# Varying a minibinder against aldose 1-epimerase

The target is aldose 1-epimerase from a Chloroflexota bacterium, or possibly one domain of it. Its binding site consists mainly of strands rich in nonpolar side chains, bordered by loops and charged residues. The binder is a helical protein of 64 residues. All structures and binding outcomes here are predictions, with no affinity measurements behind them.

Target sequence: MVPTVEATGSLPDHGEAWRVPWEVVATGESECVMRAEGHAVPWRLERRIELGDVVRASYSLSNGGATEIPGYWCAHPLFRYEAGMEIDIGARLMGFAEGKSGKFFMPRGEIDHAGLRWRGGQAIEIAWDREATPYCGIWICNGDLGGYRQVAIEPATGGGDRPDSDEPPPMLAPGQVMSWWLEIRAG

Starting binder: SFLSKFFKNGFSFLFGLFQAVFEMPPDEFLKEYDEFIKEVAKTEFQKKFLKKMKKFLKKFLKKN

Mutations always refer to the binder. Each design is compared with the parent sequence, the best one so far.

## 1. Q46S + M53I

In the binder's fourth helix, Q46 rests on target T27 and M53 on target L51. Predicted binding is greatly reduced. No reliable pose emerges; shortening both side chains may loosen this helix's fit, but their effects cannot be separated.

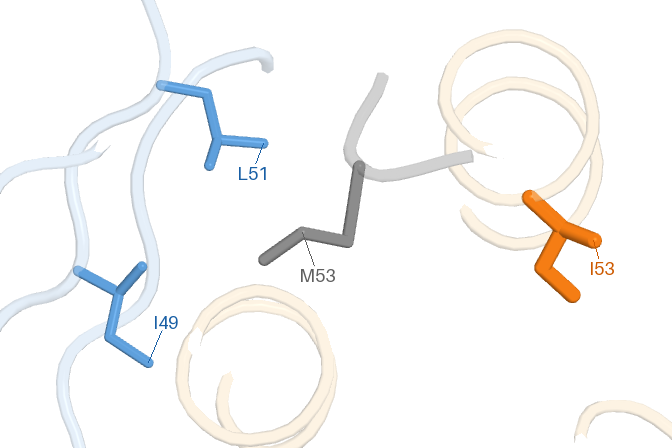
M53I is overlaid on the parent's pose, with the old side chain gray, the new one orange, and target I49 and L51 blue. The close-ups each come from a single predicted structure, whose polar contacts are dashed; a bond that most other predictions lack is treated as absent in the text.

## 2. Q19M + F49Q

Binder Q19, in the second helix, grazes target L78, while F49, in the fourth, lies against target S30, E31, C32, I49 and L51. The calculation strongly disfavors this design and cannot place it confidently. Polar glutamine probably substitutes poorly for a ring covering so much surface.

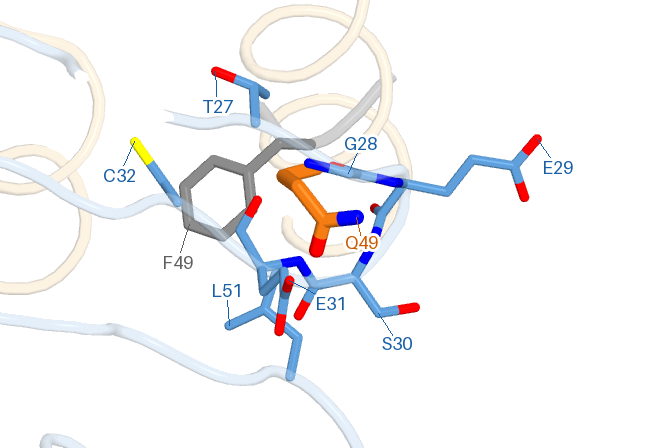
F49Q is overlaid on the parent's pose beside target T27 through C32 and L51.

## 3. F18L + F22P

In the second helix, F18 touches target F79, I124 and I184, and F22 touches target R80, W118 and Q122. This design is expected to be a weaker binder. Its pose is uncertain, but proline removes both an aromatic ring and a backbone hydrogen-bond donor, a plausible cost.

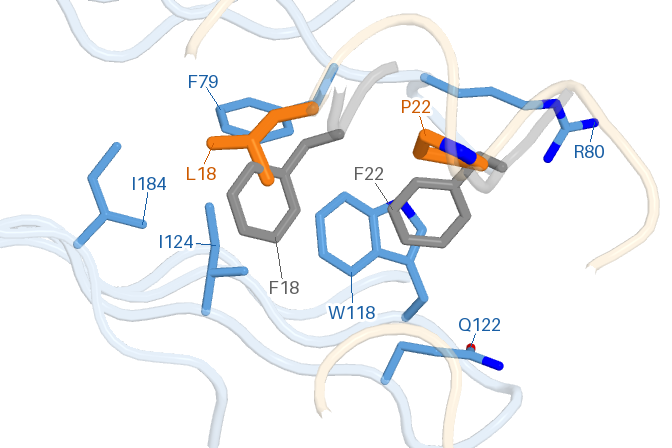
F18L + F22P is shown with target F79, R80, W118, Q122, I124 and I184.

## 4. F15L + F45K

Binder F15, in the second helix, contacts target H76, P77, L182 and I184; F45, in the fourth, covers target T27 and G28. Predicted binding is much stronger, and this becomes the parent sequence.

L15 keeps only target H76 and P77, and K45 only T27. Binder F11, however, gains packing against target W22 and a backbone hydrogen bond to R47. Lysine may suit the polar surface near target E29 better than phenylalanine does, although neither mutation is tested alone.

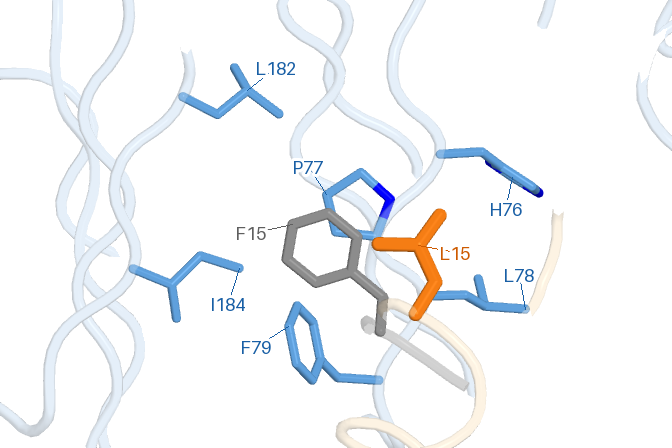
F15L is shown with target H76 through F79, L182 and I184.

## 5. E23F + Q46S

Binder E23, in the second helix, just reaches target R80, and Q46 rests on target T27. The pair is predicted to weaken binding. F23 meets target F79 and R80, but S46 scarcely reaches T27, and binder L14 and L15 lose target I184 and P77, respectively. These losses may outweigh the added packing.

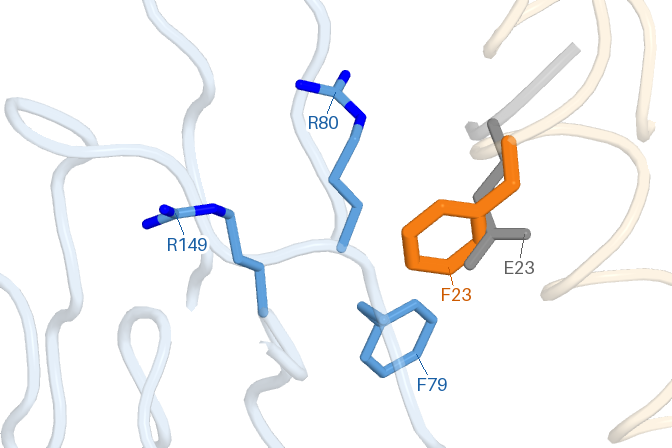
E23F is shown with target F79, R80 and R149.

## 6. G10M + Q19L

The backbone of G10, in the second helix, hydrogen-bonds to target R47, while Q19 brushes target L78. Predicted binding is reduced. M10 keeps its bond and adds target M34; L19 forms a backbone bond with target L78 and touches R80. Elsewhere, binder F13 and L15 lose contacts, suggesting that the helix sits less comfortably.

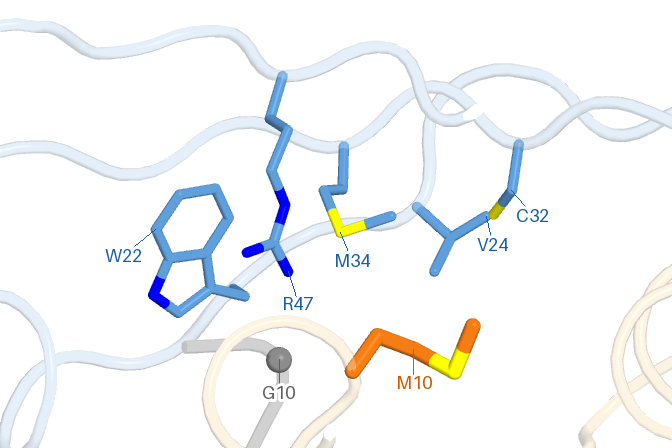
G10M is shown with target W22, V24, C32, M34 and R47.

## 7. E23F + K48E

Binder E23 lightly touches target R80, and K48, in the fourth helix, forms a salt bridge with target E29. The design is disfavored by the calculation. F23 again meets target F79 and R80, but the salt bridge disappears. Placing glutamate near another glutamate is a likely penalty.

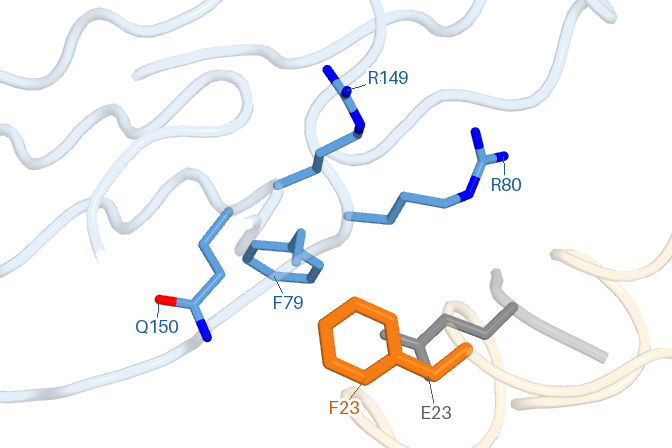
E23F is shown with target F79, R80, R149 and Q150.

## 8. F49M + K62E

Binder F49 covers target E29 through C32, I49 and L51, while K62, in a loop, touches target Q122. Predicted binding is far weaker, and no dependable pose results. Flexible methionine may be unable to replace a flat ring despite being nonpolar, though the charge reversal could also contribute.

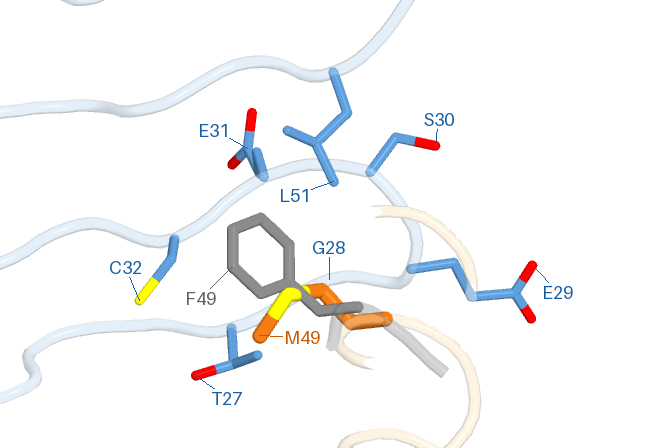
F49M is overlaid on the parent's pose beside target T27 through C32 and L51.

## 9. G10L + F22N

Binder G10 bonds to target R47, and F22 lies against target F79, W118, Q122 and I124. A weaker binder is expected. L10 adds target M34, but N22 packs only against target R80. The new contact probably cannot repay the loss of broad aromatic packing.

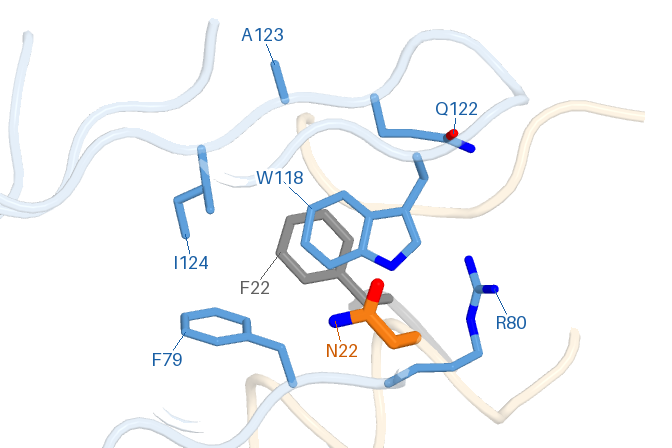
F22N is shown with target F79, R80, W118 and Q122 through I124.

## 10. F22R + F49L

Binder F22 occupies the patch around target W118, and F49 the patch around target C32 and L51. Predicted binding is sharply reduced. There is no trustworthy pose to inspect, but removing a large ring from each contacting helix plausibly loosens both.

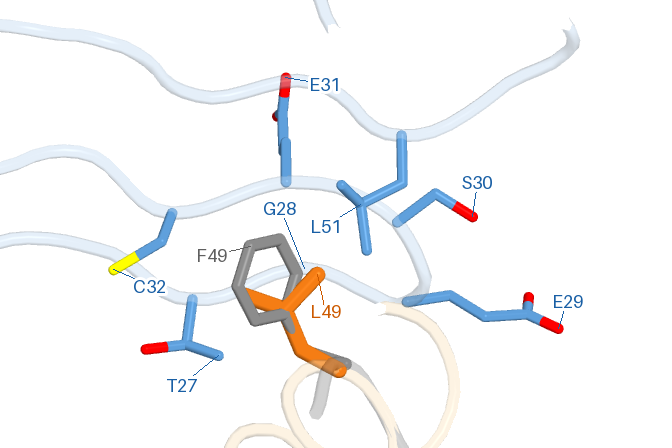
F49L is shown with target T27 through C32 and L51.

## 11. F18L + K45N

Binder F18 contacts target I124 and I184, and K45 contacts target T27. Predicted binding is improved, and both mutations enter the parent sequence.

L18 retains both isoleucines, so a ring appears unnecessary here. N45 touches target T27 and G28 and hydrogen-bonds to the T27 backbone, an interaction well suited to its short amide and a possible source of the gain. The result also points toward proline as the problem in design 3.

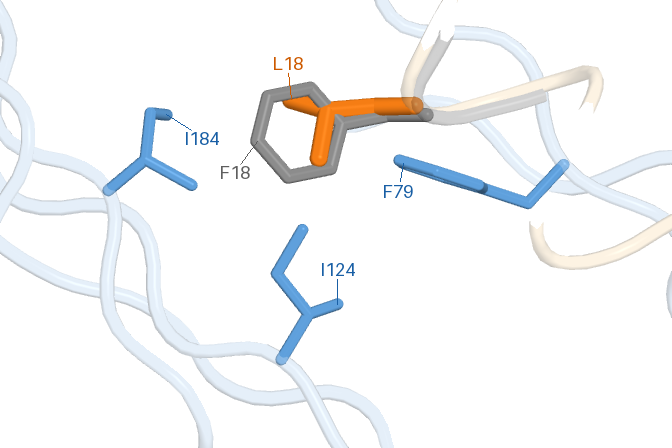
F18L is shown with target F79, I124 and I184.

## 12. L15F + Q19T

Binder L15 now touches only target P77, and Q19 rests on target L78. This pair is predicted to strengthen binding and is carried into the parent sequence.

F15 reaches target H76, P77, L182 and I184, while T19 hydrogen-bonds to the backbone of target L78. Fuller nonpolar packing and a well-placed hydroxyl may both help. In hindsight, design 4 may owe its gain more to position 45 than to leucine at 15.

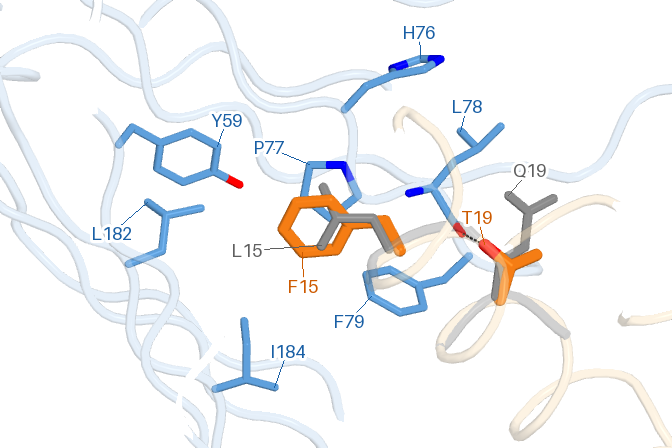
L15F + Q19T is shown with target Y59, H76 through F79, L182 and I184.

## 13. F22P + Q46E

Binder F22 contacts target F79, W118 and Q122 through I124, and its backbone bonds to target R80; Q46 touches target T27. The calculation heavily disfavors the pair. E46 keeps its contact, but P22 merely grazes target R80, and the binder shifts. Lost packing and a distorted helix are likely causes.

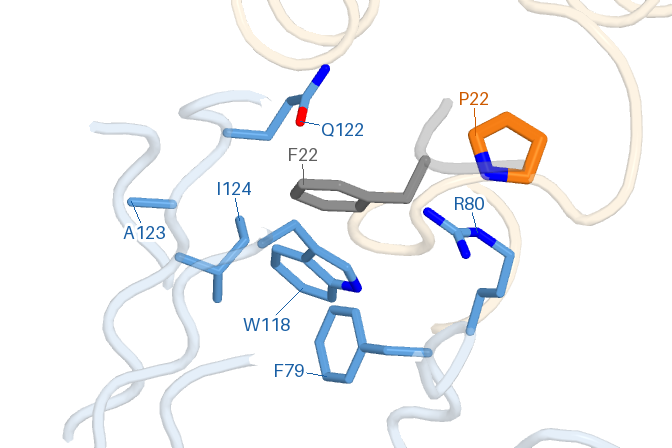
F22P is shown with target F79, R80, W118 and Q122 through I124.

## 14. F22A + N45D

Binder F22 covers the target's W118 patch, and N45 bonds to the backbone of target T27. Predicted binding is weaker. A22 makes no lasting contact, while D45 loses the hydrogen bond and brings negative charge near target E29. Either change could account for the decline.

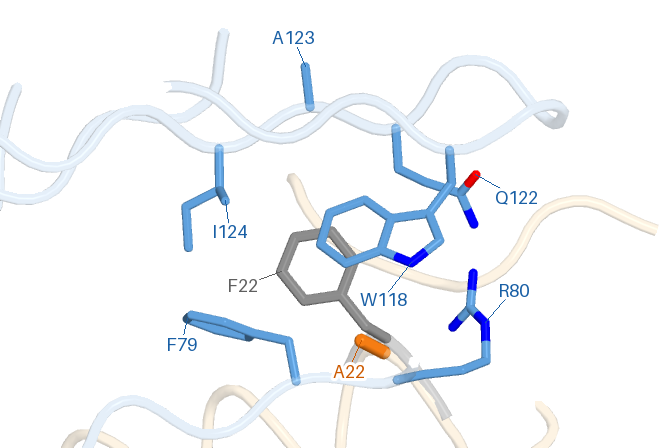
F22A is shown with target F79, R80, W118 and Q122 through I124.

## 15. L18V + T19Y

Binder L18 sits against target I124 and I184, and T19 bonds to target L78. This design is expected to be a much weaker binder. V18 trades both isoleucines for target F79, and Y19 touches L78 without the bond. Valine may be too short, and tyrosine too long to position its hydroxyl.

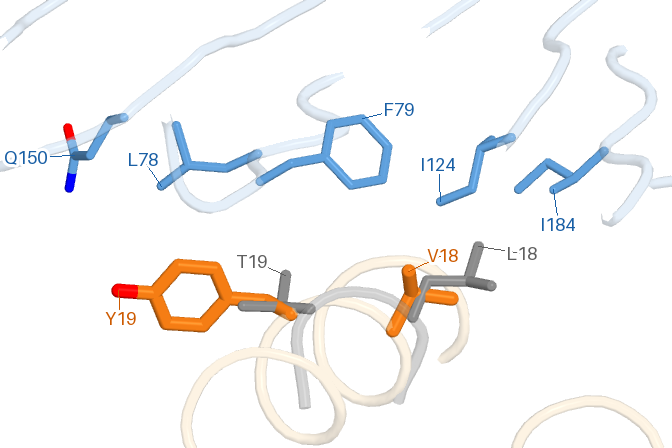
L18V + T19Y is shown with target L78, F79, I124, Q150 and I184.

## 16. F49E + F56Y

In the fourth helix, F49 spans target T27, E29 through C32, I49 and L51, while F56 meets target V55, I184 and R185. Predicted binding is greatly reduced, leaving the pose unresolved. Glutamate probably suits neither the nonpolar residues nor target E29 and E31; the tyrosine's share is unknown.

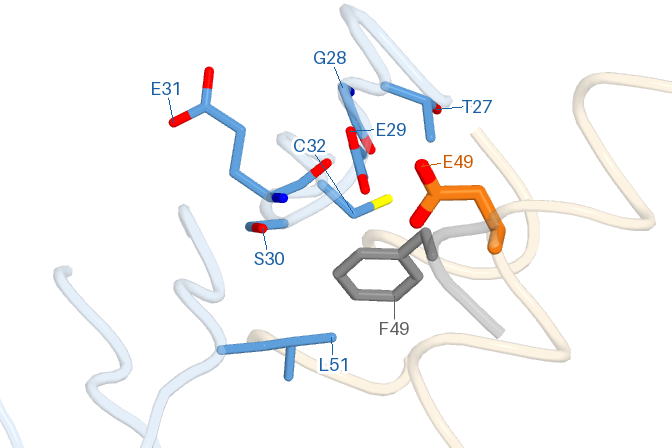
F49E is overlaid on the parent's pose beside target T27 through C32 and L51.

## 17. L14G + E23D

In the second helix, L14 skims target I49, V55 and A57, and E23 rests on target R80. The pair is predicted to weaken binding substantially. G14 has no steady contact, D23 hardly reaches R80, and the binder moves. Such modest direct losses explain little; glycine may instead destabilize the helix.

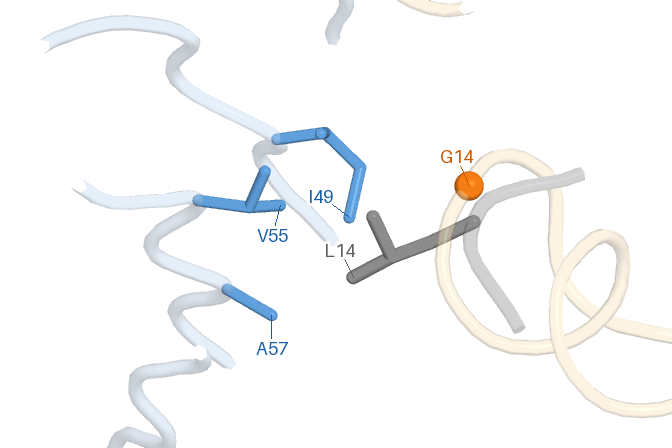
L14G is shown with target I49, V55 and A57.

## What the predictions favor

Design 12 is the best overall, with much stronger predicted binding than the start, from which it differs by F18L + Q19T + F45N.

Final binder: SFLSKFFKNGFSFLFGLLTAVFEMPPDEFLKEYDEFIKEVAKTENQKKFLKKMKKFLKKFLKKN

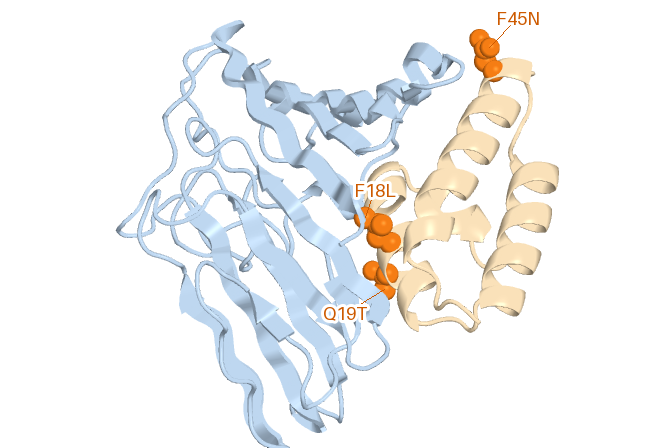
The final complex shows the target in pale blue and the binder in pale orange, with side chains that differ from the start as orange spheres.

The predictions favor two helices presenting broad nonpolar surfaces. Since mutations come in pairs, individual preferences remain inferences. The best supported are binder F22, against the target's W118 patch, and binder F49, beside target C32 and L51. Phenylalanine at 15 and leucine at 18 fit around target I184, with binder F11, F56 and F60 extending the aromatic contact.

Short polar side chains, threonine at 19 and asparagine at 45, are favored where they can bond to the target's backbone, and lysine at 48 complements target E29. The calculations argue against acidic residues at binder positions 45, 48 and 49, glycine at 14, proline at 22, and any loss of the rings at 22 and 49. Designs with added bulk at 10 or 23 also fare worse despite their new local contacts.